# Replacements in a minibinder against a Peronospora PA14 domain-containing protein

The target was a PA14 domain-containing protein from Peronospora.

Target sequence: MDPIQFLENVKNFTVEKSFSTWLKKEGYANLRAFLDDESRYQVPQGVDFKNGWTTNCSSAQPIPKNGVFRVSGYLHDGMCTVYIDNKLVSSADNCHDAFPNGAHCIDYSSCNGTCVLSWYWLAERFLKRKYSWQVYKARVHLTTGGKPVDKPTCTPIGASPQ

Starting binder sequence: GSPIVSLRVREKIIERIAKKYKGAEKLVREFYNRFGKNPNIKLFDFKLVISGMMQYLLSNGFSVTEKDLEKFEDELEKLAQ

Co-folded model of the target and the binder:
């Protein structure tokens, strides 16, 4: 069953509350687990389910000097998460509100030589009396350039305490 | 299913987007050149390009709204008929 159809049939559904409850009810540990479950989606032809619009090129990019990972703007309400490999480094229940400029402060210090940044956003819409949503993903290969990674001077929002 | 969007129709809609937001033309063209020129792109997929483009403008300080996106989606559908 496509989750988009499931959400589209629920009137007066408050996304943050109902989506979090829905994830738990369906047995998903987190947003990433849901958005990476290929069995729940009908992926349009030409769409890269794993990488979104980021290139599938494995060339590593340098870690941003200011510690900021910037995404395209959060036009819609919805939950987002950012990982360095498997460590949650940024999140919010509504990234439209939490990151008005699309800028995430990230602690990259867990990156050892190379690592992968993964970004997930469930963009929610109420359009023509129906709820729908779009899934946005980015995957970026990073390198420390053989140098230690300092803690950011800004404060990450929604990072794992580890 | 959805119809393929001709280059002429794509150019028309991105020109309208660029005109709506003062100073946006360079960013609109950069995004379109990177993501919008896939041959044989279908209407549904080009709507995703428009969504990404307007989100890119939003993160660059332009006053983009969901209503703006809905209007451009409707215009695209009309042009693609």
């Amino acid at each position: 069953m496509d989750p988009i159809q499931f959400l589209e049939n629920v009137k007066n559904f408050t996304v943050e509350k109902s989506f979090s409850t829905w994830l738990k009810k369906e047995g998903y540990a987190n947003l990433r687990a849901f958005l990476d479950d290929e069995s729940r989606y009908q992926v349009p032809q030409g769409v890269d389910f794993k990488n979104g619009w980021t290139t599938n090129c494995s060339s590593a990019q340098p870690i941003p000097k200011n510690g900021v990972f910037r995404v395209s703007g959060y036009l819609h309400d919805g939950m987002c998460t950012v990982y360095i490999d498997n460590k949650l480094v940024s999140s919010a229940d509504n990234c439209h509100d939490a990151f008005p400029n699309g800028a995430h402060c990230i602690d990259y210090s867990s990156c050892n030589g190379t690592c992968v940044l993964s970004w997930y956003w469930l963009a929610e819409r109420f359009l023509k009396r129906k709820y729908s949503w779009q899934v946005y993903k980015a995957r970026v290969h990073l390198t420390t350039g053989g140098k230690p990674v300092d803690k950011p001077t800004c404060t990450p929002i929604g990072a794992s305490p580890q | 299913g959805s119809p393929i969007v001709s280059l002429r129709v794509r150019e028309k809609i991105i020109e309208r987007i660029a005109k709506k937001y003062k100073g946006a033309e360079k960013l609109v063209r950069e995004f379109y050149n990177r993501f919008g020129k896939n041959p044989n792109i279908k209407l549904f997929d080009f709507k995703l390009v428009i969504s990404g483009m307007m989100q890119y403008l939003l993160s660059n300080g332009f006053s983009v709204t969901e209503k703006d996106l809905e209007k451009f989606e409707d215009e695209l559908e009309k042009l693609a008929q």

Nothing was measured in the lab; all structures and outcomes were computer predictions.

## Trial 1: F35L, K42Y, L69Y

In the starting binder, F35 on helix 2 rested against target W53, loop residue K42 grazed target Q45, and L69 on helix 4 met target L75. Grafting on these replacements greatly loosened the predicted grip. No reliable bound arrangement emerged, so contacts could not identify the cause.

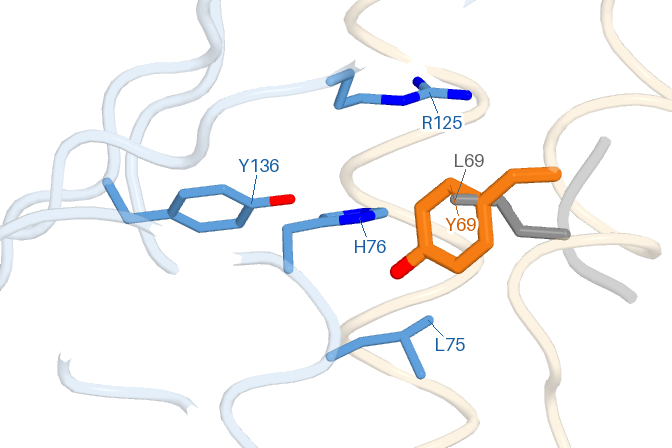
L69Y near target L75, H76 and R125, with the old side chain gray, the new one orange and target residues blue. Each close-up shows one of several predicted models, with close polar atoms joined by dashes; only those that persist from model to model count as bonds in the text.

## Trial 2: Y56E, V64A, E73Y

Binder Y56 on helix 3 brushed target S72 and G73, loop residue V64 touched target L75, and E73 on helix 4 formed a salt bridge with target R125. These replacements sharply weakened predicted binding. The binder's placement became uncertain. Tyrosine cannot supply glutamate's negative charge, which may have contributed.

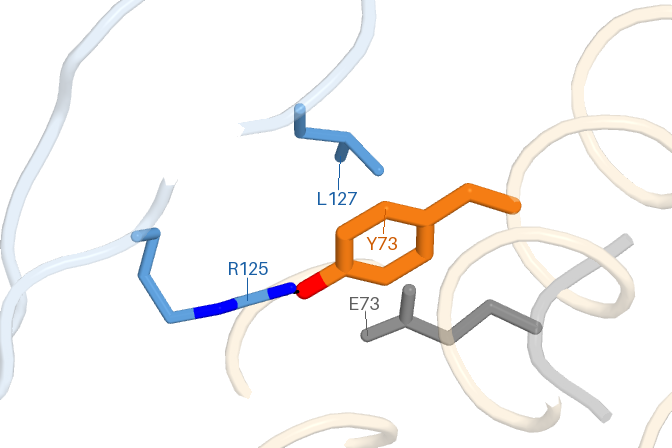
E73Y beside target R125 and L127.

## Trial 3: E15R, F35Y, V64A

Binder E15 on helix 1 had no steady partner, while F35 and V64 lay against target W53 and L75, respectively. The bottom line was much poorer predicted binding. No convincing complex formed. Adding a hydroxyl at 35 or trimming 64 might have disturbed hydrophobic packing.

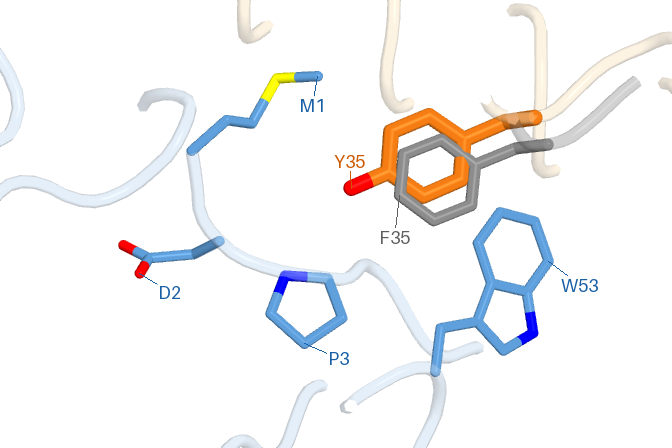
F35Y near target W53, M1, D2 and P3.

## Trial 4: F31R, E70K

Binder F31 on helix 2 contacted target W53, and E70 on helix 4 contacted target L127. Modelled binding deteriorated severely versus the working design, still the starting sequence. The complex was unresolved; either exchanging an aromatic ring for a charge or reversing the charge at 70 could have been responsible.

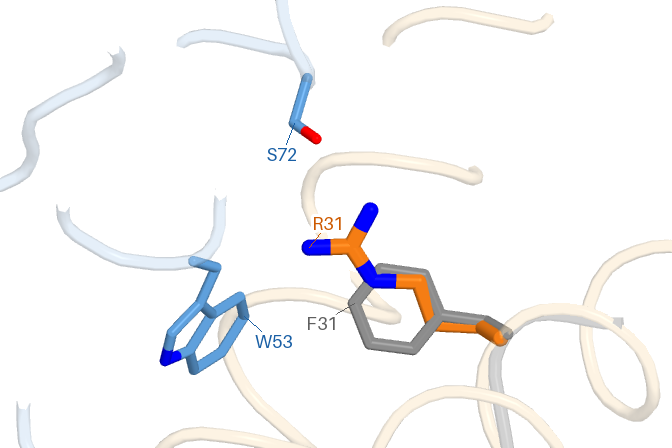
F31R laid onto the earlier design's pose, near target W53 and S72.

## Trial 5: Y56I, E73A

Binder Y56 skimmed target S72 and G73, while E73 paired with target R125. The mutant was expected to bind far less avidly. It could not be placed reliably. As in trial 2, losing the salt bridge was a plausible cause, but both trials also replaced Y56.

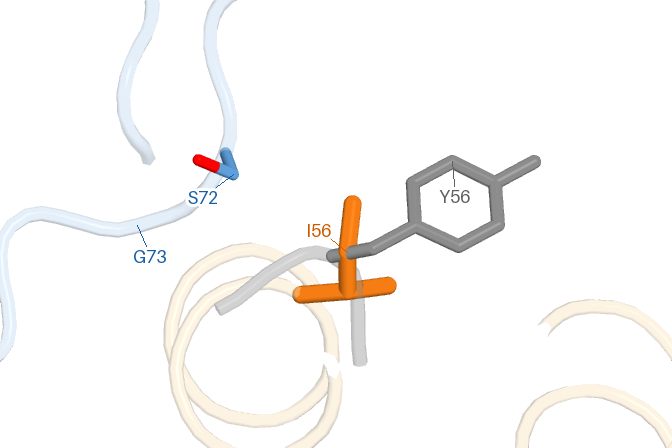
Y56I beside target S72 and G73.

## Trial 6: D45E, S51D

On binder helix 3, D45 lightly touched target P44, Q45 and V47, and S51 grazed target Q134 and Y136. Grafting both replacements onto the working design improved its predicted grip, and they were carried forward.

Binder D51 formed a salt bridge with target R125, hydrogen-bonded to target H76 and Q134, and nestled against that histidine. Binder E45 had no steady contact, and L48 left target W53. The gain plausibly came from a carboxylate reaching polar partners that serine had not engaged, although neither replacement was tested alone.

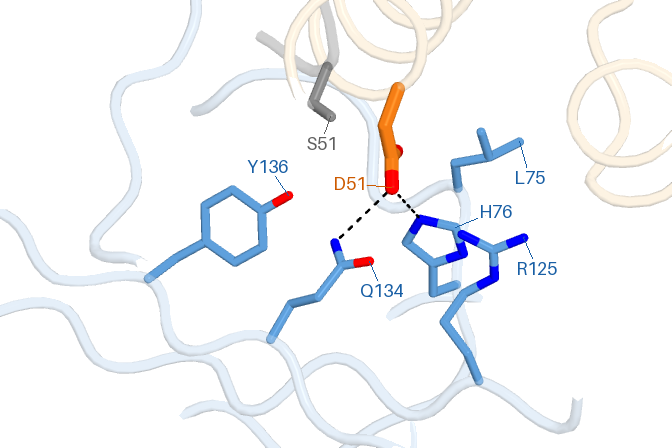
S51D among target H76, R125, Q134 and Y136.

## Trial 7: L48E, D51Q

Binder L48 on helix 3 now leaned on target F6 and Q134, while D51 held its polar network. These replacements greatly weakened predicted binding. E48 only brushed target M1 and W53. Q51 hydrogen-bonded to target H76, Q134 and Y136 but lacked the salt bridge, suggesting that hydrogen bonds could not offset the lost charge pairing and packing.

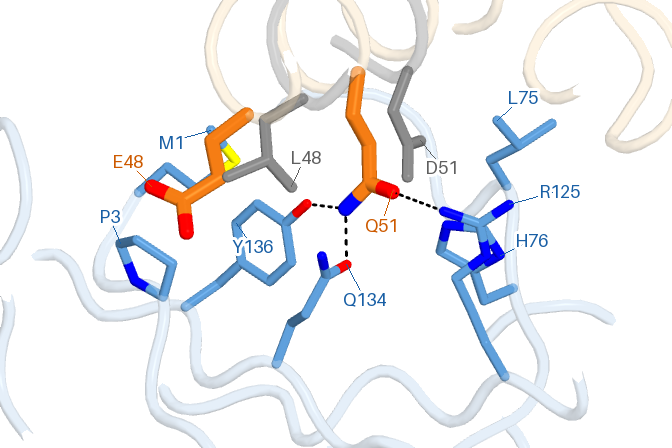
D51Q and L48E with target M1, H76, R125, Q134 and Y136.

## Trial 8: L48N, L69Y, E70D

Binder L48 touched target F6 and Q134, while L69 and E70 met target L75 and L127, respectively. The net result was far poorer predicted binding. With no dependable complex to inspect, disrupted packing at the former leucines was only a guess.

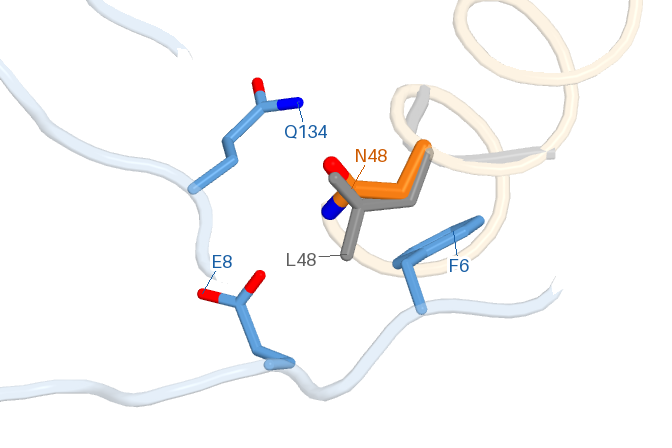
L48N laid onto the earlier design's pose, near target F6, E8 and Q134.

## Trial 9: Q55N, S59H

On binder helix 3, Q55 sat against target G73, L75 and W121, hydrogen-bonding to Y136 and, backbone to backbone, to G73. Binder S59 touched target S72. Computed binding deteriorated sharply versus the working design.

N55 kept target L75 and W121 but lost the hydrogen bonds. H59 contacted target V71 and S72, bonding to the V71 backbone. Binder D51 also lost its bond to target Q134, and L69 left target L75. The shorter amide may have fallen short, or histidine may have displaced the helix.

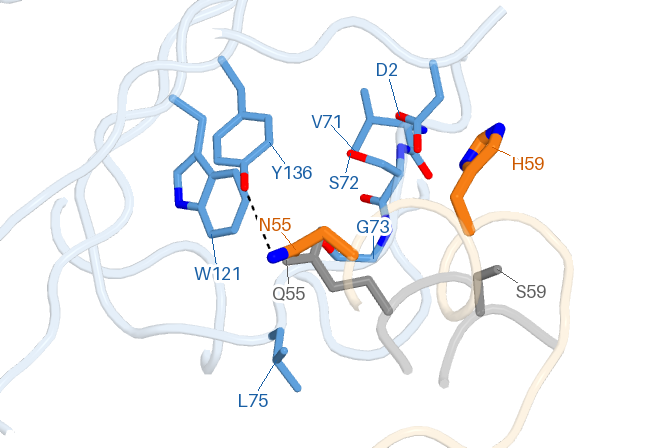
Q55N and S59H with target V71, S72, L75, W121 and Y136.

## Trial 10: A18E, K47Y

Neither binder A18 on helix 1 nor K47 on helix 3 had a steady target contact. The mutant was expected to bind less avidly. Y47 reached target K128 and the binder shifted, with L69 gaining target R125 and E70 losing target L127. The rearrangement perhaps cost more than the new packing returned.

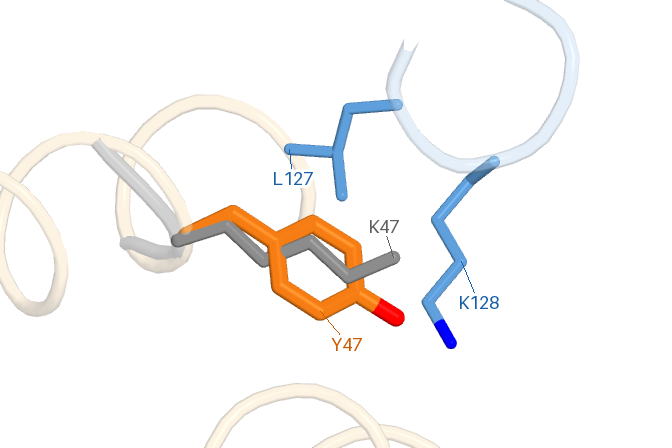
K47Y near target L127 and K128, with the old binder laid onto the new pose.

## Trial 11: R34K, L48V, Q55H

Binder R34 on helix 2 had no regular partner, L48 met target F6 and Q134, and Q55 bonded to target G73 and Y136. Introducing these replacements greatly loosened the modelled grip.

V48 moved to target Q5. H55 lay against target M1, L75, W121 and Y136, bonding to Y136 and the L75 backbone. Binder F44 gained target E8 and D51 bonded to target Y136, while E70 lost target L127. These contacts did not readily explain so large a drop.

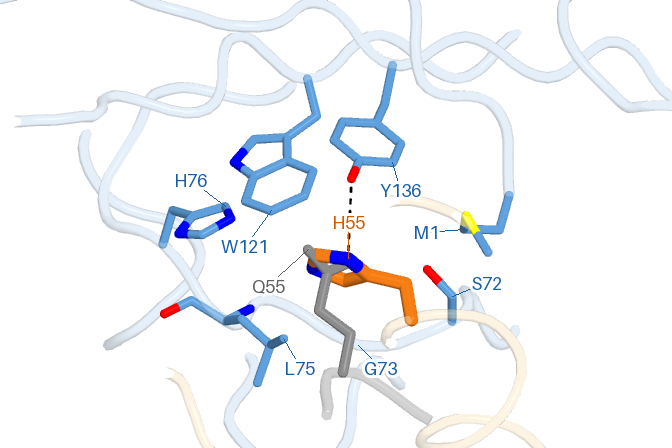
Q55H among target M1, L75, W121 and Y136.

## Trial 12: L48F, Q55L

Binder L48 adjoined target F6 and Q134, and Q55 combined packing with hydrogen bonds around target L75. These replacements strongly weakened predicted binding. F48 retained leucine's partners. L55 touched target L75, W121 and Y136 without hydrogen bonding, and binder L69 lost target L75. Hydrophobic contact alone may have been insufficient at 55, though added bulk at 48 could also have mattered.

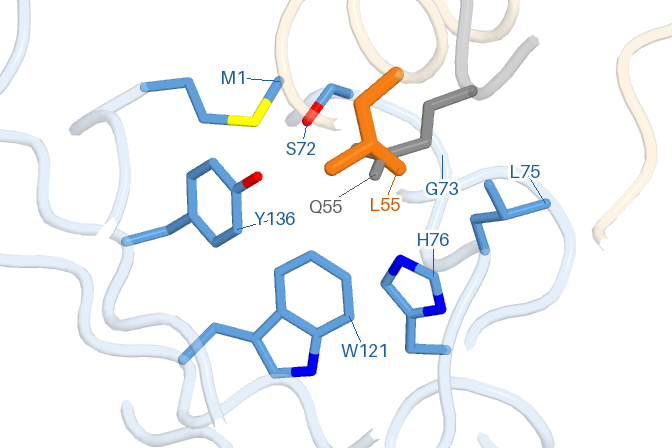
Q55L among target G73, L75, W121 and Y136.

## Trial 13: D51P, Q55N

Binder D51 engaged target H76, R125 and Q134, and Q55 bonded to target G73 and Y136. The bottom line was far poorer predicted binding. No trustworthy arrangement appeared. Proline removed the charge and probably strained helix 3, alongside the shortening at 55.

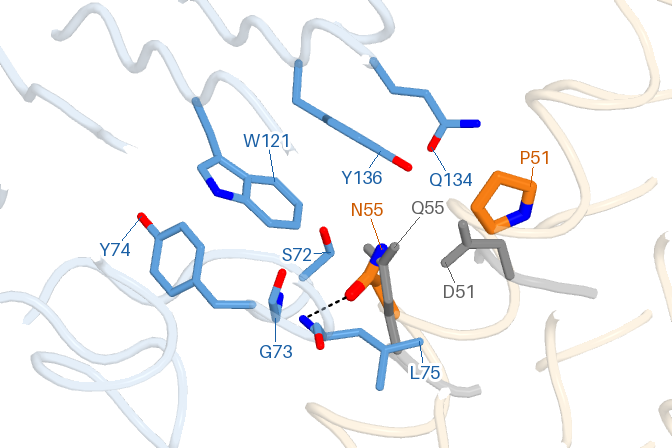
Q55N and D51P near target L75, W121, Q134 and Y136.

## Trial 14: L48S, E66D

Binder L48 rested on target F6 and Q134, and E66 on helix 4 touched and hydrogen-bonded to target H76. Modelled binding deteriorated greatly. The binder shifted, leaving S48 just grazing target Q134, and D66 skimming target L75 and H76. Both side chains were probably too short to maintain the contacts.

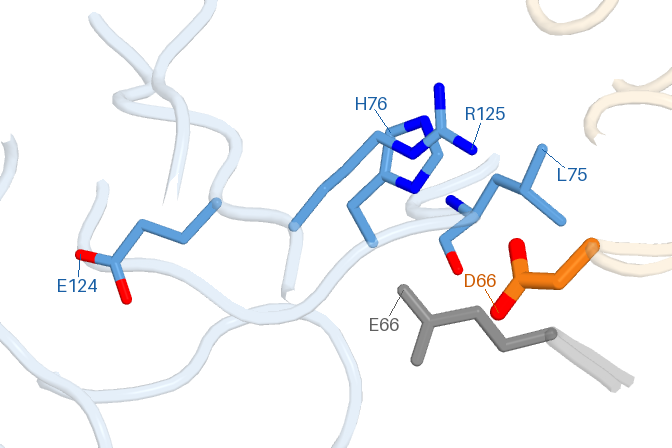
E66D near target L75 and H76.

## Trial 15: L48M, L69P

Binder L48 contacted target F6 and Q134, and L69 contacted target L75. The mutant was expected to bind much less avidly. In a shifted complex, M48 met target Q5, and P69 scarcely reached target L75 and R125. Binder Q55 lost its backbone bond to target G73, and E66 left target H76, possibly because proline distorted helix 4.

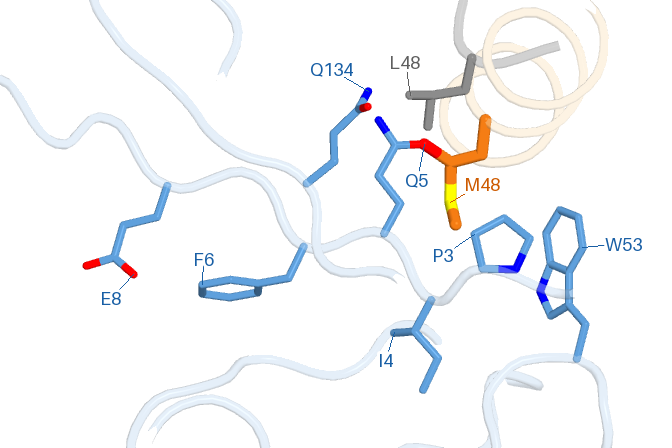
L48M near target Q5, F6 and Q134.

## Trial 16: Q55V, E66W, L69W

Binder Q55 bonded to target G73 and Y136, E66 bonded to target H76, and L69 touched target L75. Grafting these replacements onto the working design severely loosened its predicted grip. The binder found no clear placement; lost polar groups and crowding by the tryptophans were both possible causes.

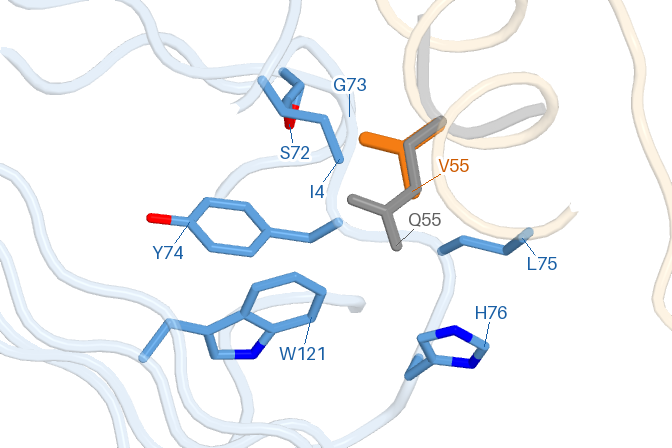
Q55V laid onto the earlier design's pose, near target G73, L75 and W121.

## Trial 17: F44W, G52A, S59G

Along binder helix 3, F44 had no steady contact, G52 brushed target I4, and S59 rested on target S72. These replacements strengthened predicted binding and were kept.

W44 settled against target Q42 and P44, A52 met target W53, and G59 only grazed target G73. As the binder shifted, E45 gained target P44 and Q45, bonding to the latter's backbone, while binder L69 and E70 left target L75 and L127. The larger ring and added methyl may have improved packing while glycine made room, but their effects were not separated.

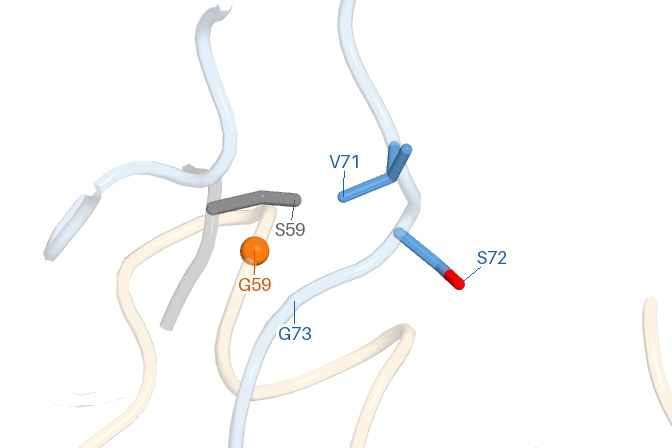
S59G beside target V71, S72 and G73.

## The final design

The best design came from trial 17 and carried F44W, D45E, S51D, G52A and S59G. It was predicted to bind far better than the start.

Final binder sequence: GSPIVSLRVREKIIERIAKKYKGAEKLVREFYNRFGKNPNIKLWEFKLVIDAMMQYLLGNGFSVTEKDLEKFEDELEKLAQ

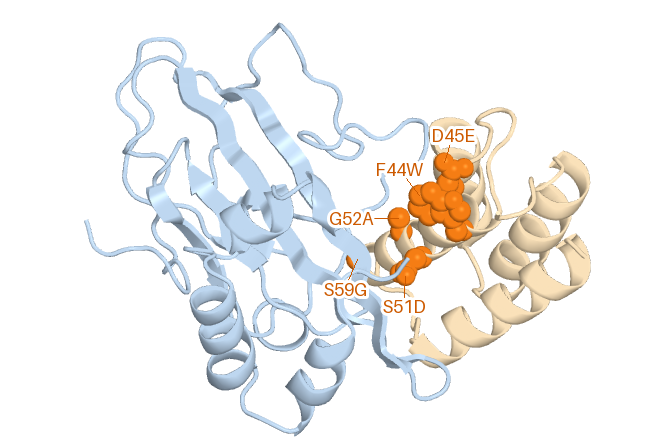
The final complex, with the target pale blue, the binder pale orange and side chains that differ from the start as orange spheres.

The predictions favored acidic binder residues facing the target's basic and polar ones: D51 and E73 at target R125, D51 and E66 at target H76, and E70 and D74 at target K128. At binder position 55 they favored glutamine, which packed against target L75 and W121 while bonding to Y136.

They also favored hydrophobic packing: binder F35 and A52 on target W53, L58 and V64 on target L75, and W44 and L48 on target P44, beside the bond from binder E45 to the target backbone.

Every variant that replaced binder L48, D51, Q55, E66, L69 or E73 fared far worse, though always with other replacements present. Within that limit, the predictions argued against removing or shortening those acids, exchanging the glutamine or those leucines, and putting proline in the contacting helices.